Mutating a nanobody against a TusA family sulfurtransferase

The target is a sulfurtransferase TusA family protein from Myxococcota: MAAHELDCKGLNCPMPIVRLSQAMRRLTAGEVIVIEADDPAFRADLEAWVRRFGHVIETFDAVTDRIVRATVKKS

The starting nanobody, numbered sequentially along its chain, is: QVQLVESGGGLVQAGGSLRLSCAASGSISDYDMEGWYRQAPGKQRELVAAIVVGIPPHYADSVKGRFTLSRDNAKNTVYLQMNSLKPEDTAVYYCNVYDDGQYWGQGTQVTVSS

Modelled complex:
């Protein structure tokens, strides 16, 4: 289970990715962070961002029609 | 510890152009976001444009196609090129960066007359 969580509900593009990037500075390789967001662009932004930095989306779940929860592992 | 200094604001007629500059002091090398916000009298501060590494640049819908954000890494400076200006673009424009914290400039006034 992840020791790190971010609540980005109510934040619009690009802020969920900004918050995730800030948090990643404090993680070491192999650690995971769970992030919730409801911005429509979040999935596409997350996929591009992890590809750029080599991180891994371990899970991506719809919590509601708008809210998603992703588990991202720092590489 | 980071200080941001905006410049380039002023008075311009509708349809005109301005280029805003945001010079950073201190050690800025890997910001999570660099961008511009604006605030008109009586309104909330709103995000205008942002650079986030790894994803496409973001622009508010009201400025897409008219404003362009760019960076000069050698000068630690971010620019906002504002074309086809409208009276509703009148606001104080604030440079903003994120790293472990959030840092704001003191603001530069842009006034667009009809």
């Amino acid at each position: 289970m992840a020791a790190h969580e971010l609540d980005c509900k109510g934040l619009n593009c690009p802020m969920p990715i900004v918050r995730l990037s800030q948090a990643m500075r404090r993680l070491t390789a192999g650690e995971v962070i769970v992030i919730e967001a409801d911005d429509p662009a979040f999935r596409a932004d997350l996929e591009a961002w992890v590809r750029r930095f080599g991180h891994v989306i371990e899970t991506f779940d719809a919590v509601t029609d708008r809210i998603v929860r992703a588990t991202v592992k720092k590489s | 510890q980071v200080q941001l200094v905006e410049s380039g604001g002023g008075l311009v007629q509708a349809g005109g152009s301005l280029r805003l500059s945001c010079a950073a002091s201190g050690s800025i090398s890997d910001y999570d976001m660099e961008g511009w916000y604006r605030q008109a009298p009586g309104k909330q501060r709103e995000l205008v444009a942002a650079i986030v590494v790894g994803i496409p640049p973001h622009y508010a819908d009201s400025v897409k196609g008219r404003f362009t954000l760019s960076r000069d890494n050698a000068k630690n400076t971010v620019y906002l090129q504002m074309n086809s200006l409208k009276p509703e673009d009148t606001a104080v424009y604030y440079c903003n960066v994120y790293d472990d914290g959030q840092y704001w400039g003191q603001g530069t006034q842009v006034t667009v007359s009809s």

All structures here are computer models, and every effect on binding is predicted from them rather than measured.

How does Y98R, in the binder's CDR3, affect recognition of the target? Predicted recognition improves. Tyr98 rests against the target's Met15 and Val18, whereas Arg98 lies along its Gln22, and the backbone of the binder's Gly101 gains a hydrogen bond to that same glutamine. A long, flexible, polar side chain may suit this edge of the helix better than a ring. This variant becomes the parent sequence.

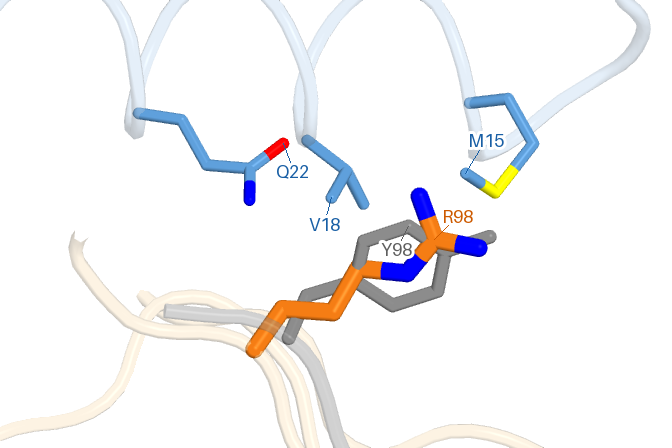
Y98R near the target's Met15, Val18 and Gln22, with the old side chain gray, the new one orange and target residues blue. Throughout, dashed lines are the polar contacts of just the one model drawn; the discussion ignores those that don't recur across predictions.

Is the V53I variant better than, worse than or the same as the parent sequence? Its predicted binding is about the same. Valine and isoleucine at this CDR2 position both lean on the target's Phe53, and the extra carbon finds no new partner. The parent sequence keeps Val53.

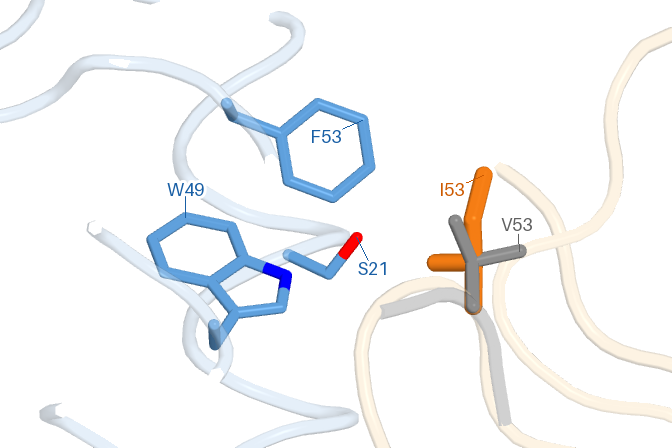
V53I with the target's Ser21, Trp49 and Phe53.

Is the binder improved by D32S/D100I/G101I? It appears not; predicted binding is far worse. In CDR1, Asp32 hydrogen-bonds to the target's Ser21 and forms a salt bridge with its Arg25, while Ser32 only grazes Gln22. In CDR3, Ile100 trades a salt bridge with the target's Arg26 for contact with Arg25, and Ile101 loses the hydrogen bond to Gln22. New CDR1 contacts form, but others around the target's Pro14 and Val18 disappear. Removing acids that face arginines is a likely cause, though the mutations cannot be judged separately.

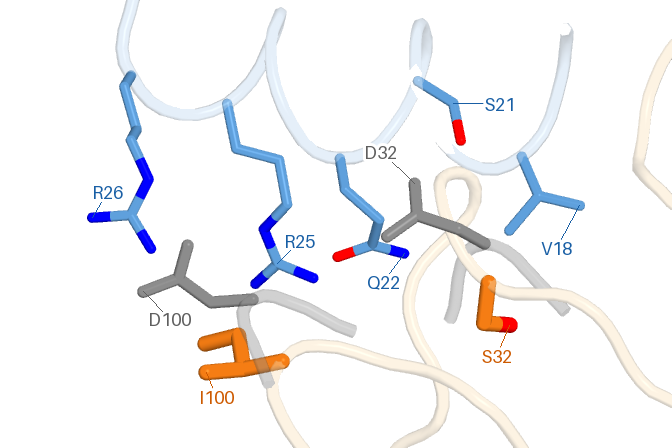
D32S and D100I with the target's Ser21, Gln22, Arg25 and Arg26.

Could R98G weaken the interaction? Yes, it is predicted to weaken it greatly. Glycine has no side chain to replace the arginine's contact with the target's Gln22, and the variant cannot be placed reliably on the target. The loss of bulk, or a floppier CDR3, may be responsible.

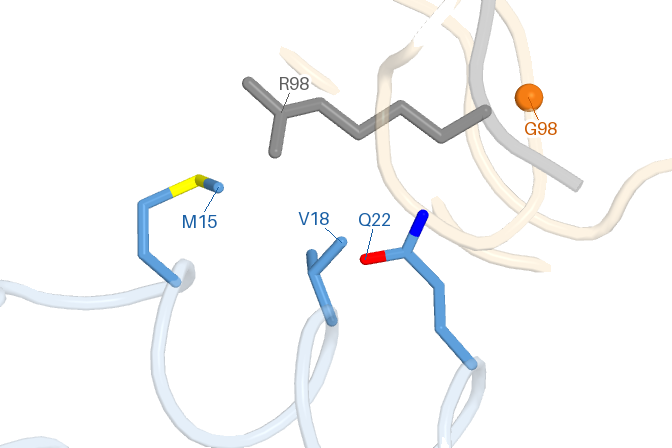
R98G, with the variant laid onto the earlier design's pose, beside the target's Met15, Val18 and Gln22.

Does D30S/G54F leave affinity intact? No, predicted affinity drops sharply. Ser30 in CDR1 hydrogen-bonds to the target's Arg25, which Asp30 only brushes in the parent sequence. Gly54 in CDR2 lies lightly against the target's Ala48, Trp49, Arg52 and Phe53, and Phe54 presses on the last two. These added contacts do not explain the drop; the lost charge or the new bulk could be at fault.

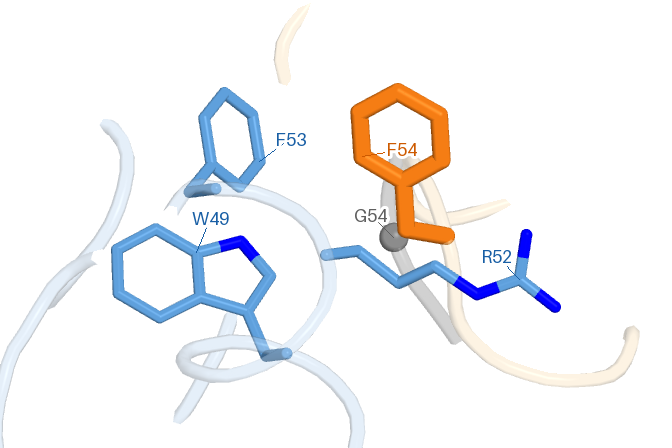
G54F with the target's Trp49, Arg52 and Phe53.

Does G54R make the binder stickier? No, it is predicted to be much less sticky. Arg54 makes hydrogen bonds with the target's Arg52 and leans on both that residue and Phe53, but the binder's neighboring Ile55 loses contact with the target's Asp45. Making room for a side chain at position 54 may pull the loop out of place.

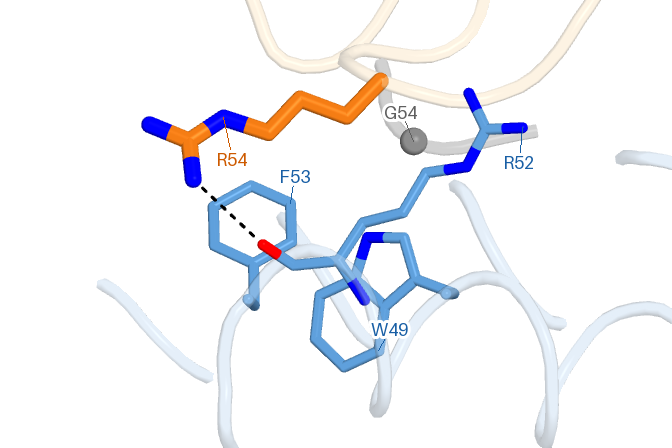
G54R with the target's Trp49, Arg52 and Phe53.

What does G54L do to recognition of the target? Predicted recognition suffers badly. Leu54 merely skims the target's Arg52, and the binder's Ile55 comes away from the target's Ile17, Asp45 and Trp49. Since an uncharged residue also costs so much, the trouble is probably limited space, or a backbone shape that favors glycine.

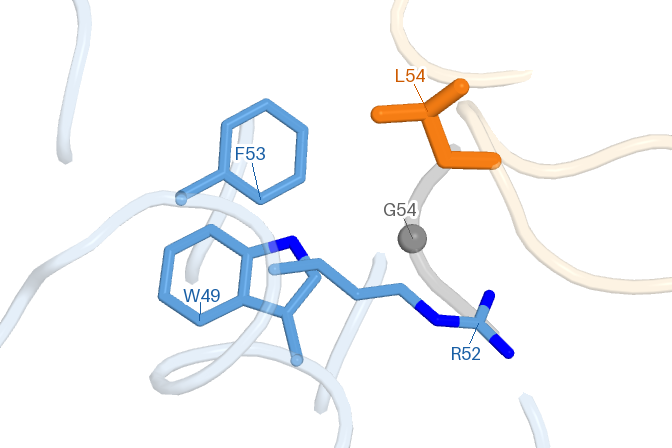
G54L with the target's Trp49, Arg52 and Phe53.

Is D32H/I55F better than, worse than or the same as the parent sequence? It is predicted to bind far worse. Histidine removes the acid that pairs with the target's Arg25, and phenylalanine puts a rigid ring where Ile55 nestles among the target's Ile17, Asp45 and Trp49. No dependable binding arrangement emerges, so the new contacts are unknown and either mutation could be to blame.

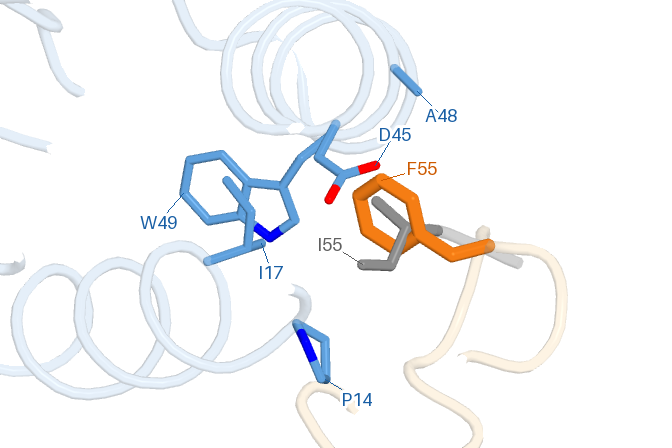
I55F with the target's Ile17, Asp45 and Trp49.

Is the binder improved by I55R/D99M? It appears not; predicted binding falls steeply, and the model again settles on no clear placement. Arg55 brings a charge to a largely hydrophobic patch, albeit one that includes the target's Asp45. Asp99 in CDR3 hydrogen-bonds to the target's Gln22 through its backbone, so methionine might disturb that bond by reshaping the loop. Both explanations are tentative.

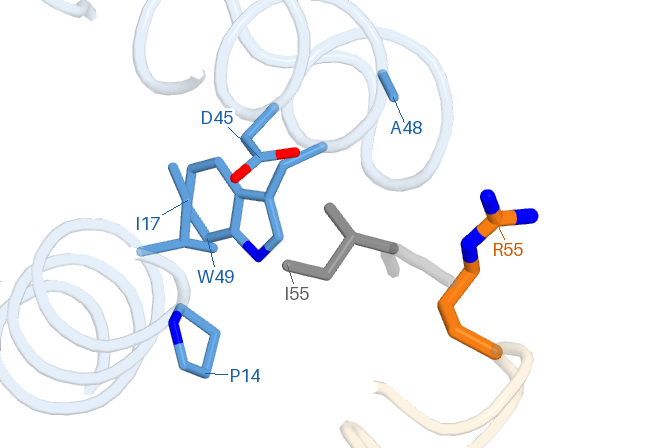
I55R, with the variant laid onto the earlier design's pose, beside the target's Ile17, Asp45 and Trp49.

Could V53P/I55L weaken the interaction? That is unlikely; it is predicted to strengthen it greatly. Pro53 sits more lightly on the target's Phe53 than valine does, and Leu55 keeps contact with the target's Ile17 and Asp45 but not Trp49. The binder's Asp30 gains a salt bridge with the target's Arg25, while its Arg98 and Gly101 let go of Gln22. Proline may stiffen CDR2 in a useful shape, and leucine may fit more comfortably, but the credit belongs to the pair. Both mutations enter the parent sequence.

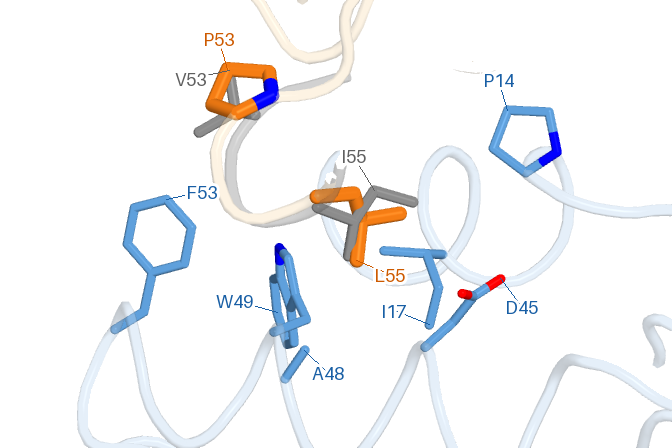
V53P and I55L with the target's Ile17, Asp45, Trp49 and Phe53.

Does Y31F/E34V/Q102E leave affinity unchanged? No, predicted affinity increases. Phe31 in CDR1, like the tyrosine it replaces, only brushes the target's Arg25. Position 34 in CDR1 and position 102 in CDR3 make no lasting contact with the target before or after, so the contacts do not explain the gain. An indirect effect on the loops is possible. All three mutations join the parent sequence.

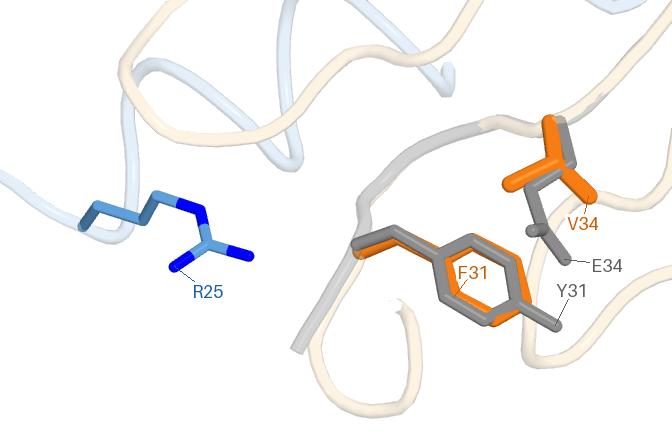
Y31F and E34V with the target's Arg25.

Does G101F make the binder stickier? No, it is predicted to be about equally sticky. Gly101 now only grazes the target's Gln22, and Phe101 finds no stable partner. The binder's Arg98 is no longer close to the like charge of the target's Arg19, but this brings no evident benefit. The parent sequence keeps Gly101.

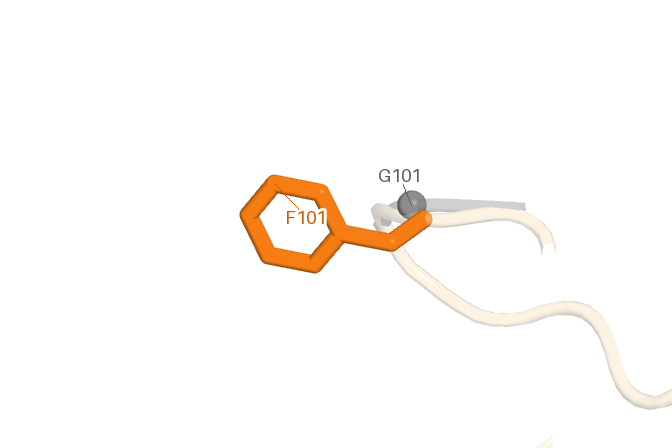
G101F, with no target residue close enough to be drawn.

How does L55I/D99S affect recognition of the target? Predicted recognition suffers heavily. Ile55 still meets the target's Asp45 but loses Ile17. Ser99 keeps the backbone hydrogen bond to the target's Gln22 and adds one to Arg25. However, the binder's Asp30 and Asp100 lose their salt bridges to the target's Arg25 and Arg26, and its Met33 leaves the target's Met15. The whole interface seems to shift, and either mutation could be the cause.

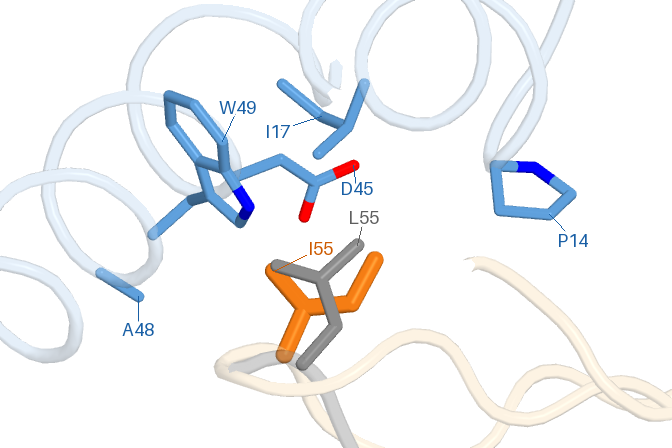
L55I with the target's Ile17, Asp45 and Trp49.

Is the G54T variant better than, worse than or the same as the parent sequence? Its predicted binding is far worse. Thr54 presses on the target's Arg52 and Phe53, and the binder's Arg98 regains Gln22. Meanwhile, the binder's Pro53 leaves the target's Phe53, His58 leaves Cys13, and Asp100 loses its salt bridge to Arg26. Even a modest side chain here appears to push the binder out of position.

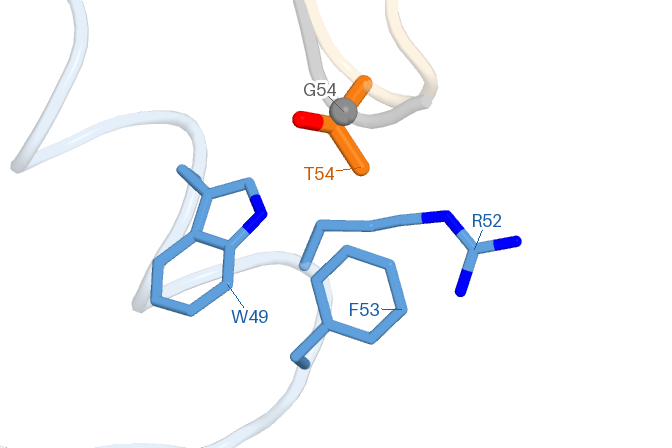
G54T with the target's Trp49, Arg52 and Phe53.

Is the binder improved by D32R/G101L? It appears not; predicted binding worsens greatly. Arg32 still hydrogen-bonds to the target's Ser21, but places a positive charge beside its Arg25. The binder's Asp30 loses its hold on that arginine, although Asp100 gains a salt bridge to it. Leu101 makes no steady contact. Because phenylalanine is tolerated at position 101, the charge reversal at 32 is the likelier cause.

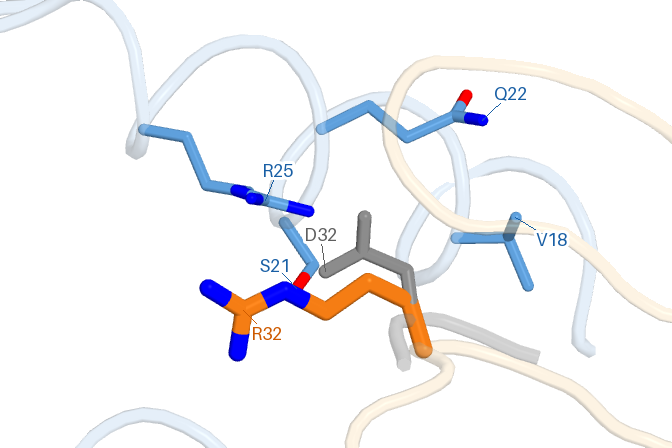
D32R with the target's Ser21, Gln22 and Arg25.

Could L55F weaken the interaction? Yes, it is predicted to weaken it greatly. Phe55 keeps leucine's contacts with the target's Ile17 and Asp45 and also reaches Trp49, and the binder's His58 gains a hydrogen bond to the backbone of the target's Cys13. Yet the binder's Pro53 parts from the target's Phe53, and the salt bridge from Asp100 to the target's Arg26 breaks. The ring may be too large to fit without displacing the rest of the binder.

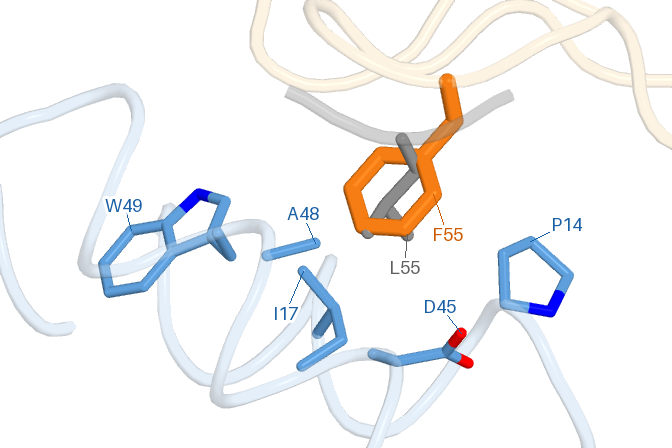
L55F with the target's Ile17, Asp45 and Trp49.

Does F31L/P53D/R98G leave affinity intact? No, predicted affinity drops sharply. Leu31, like Phe31, only skims the target's Arg25. Asp53 brings a charge near the target's aromatic Trp49 and Phe53 while loosening contact with the latter. Gly98 removes the like charge near the target's Arg19 but hardly engages the helix. The binder's Asp30 and Asp100 lose their salt bridges, and Asp99 loses its hydrogen bond to the target's Gln22. R98G is costly by itself in an earlier variant, so it probably contributes, but the others may too.

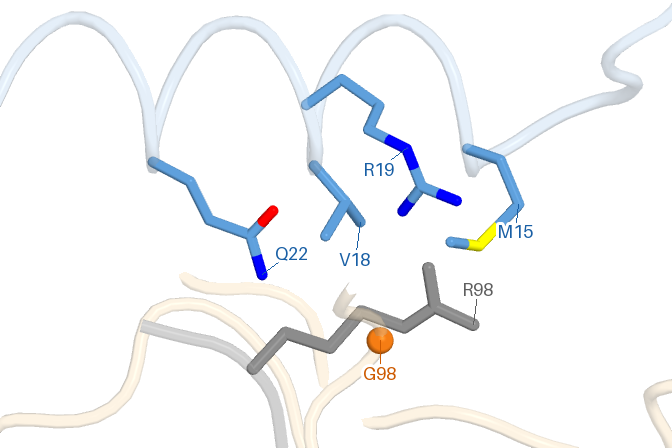
R98G, with the old binder laid onto the new pose, beside the target's Met15, Val18, Arg19 and Gln22.

The best design overall carries Y31F/E34V/V53P/I55L/Y98R/Q102E. It has a confidently modelled interface and is predicted to bind far better than the starting nanobody.

Its sequence is: QVQLVESGGGLVQAGGSLRLSCAASGSISDFDMVGWYRQAPGKQRELVAAIVPGLPPHYADSVKGRFTLSRDNAKNTVYLQMNSLKPEDTAVYYCNVRDDGEYWGQGTQVTVSS

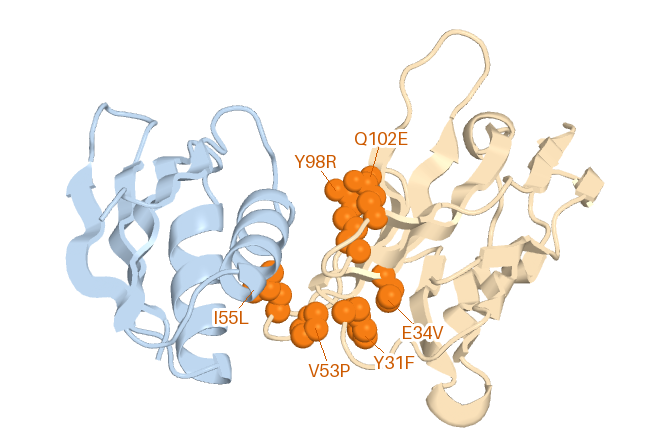
The whole final complex, with the target pale blue, the binder pale orange and side chains that differ from the start shown as orange spheres.

Against this target, the predictions favor acids facing its Arg25 and Arg26. The binder supplies these with Asp30, Asp32 and Asp100, while its Asp32 also hydrogen-bonds to the target's Ser21 and the backbone of its Asp99 to Gln22. The target's Cys13, Pro14, Met15 and Val18 are covered by the binder's Met33, Leu47, Val52 and His58, though no variant tests alternatives there.

In CDR2, the predictions favor a compact nonpolar residue at 53 against the target's Phe53, glycine at 54, and an aliphatic side chain at 55 against the target's Ile17 and Asp45, with Pro53 and Leu55 the best pairing tried. In CDR3, arginine at 98 is preferred to tyrosine or glycine, despite ending up near the target's Arg19. Phe31, Val34 and Glu102 help as a group, for reasons the contacts do not reveal.

The predictions argue against side chains at binder position 54, an aromatic ring at 55, glycine at 98, and combinations that remove the acids, including a positive charge at 32. Extra contact at one position is a poor guide when it comes at the expense of the fit elsewhere.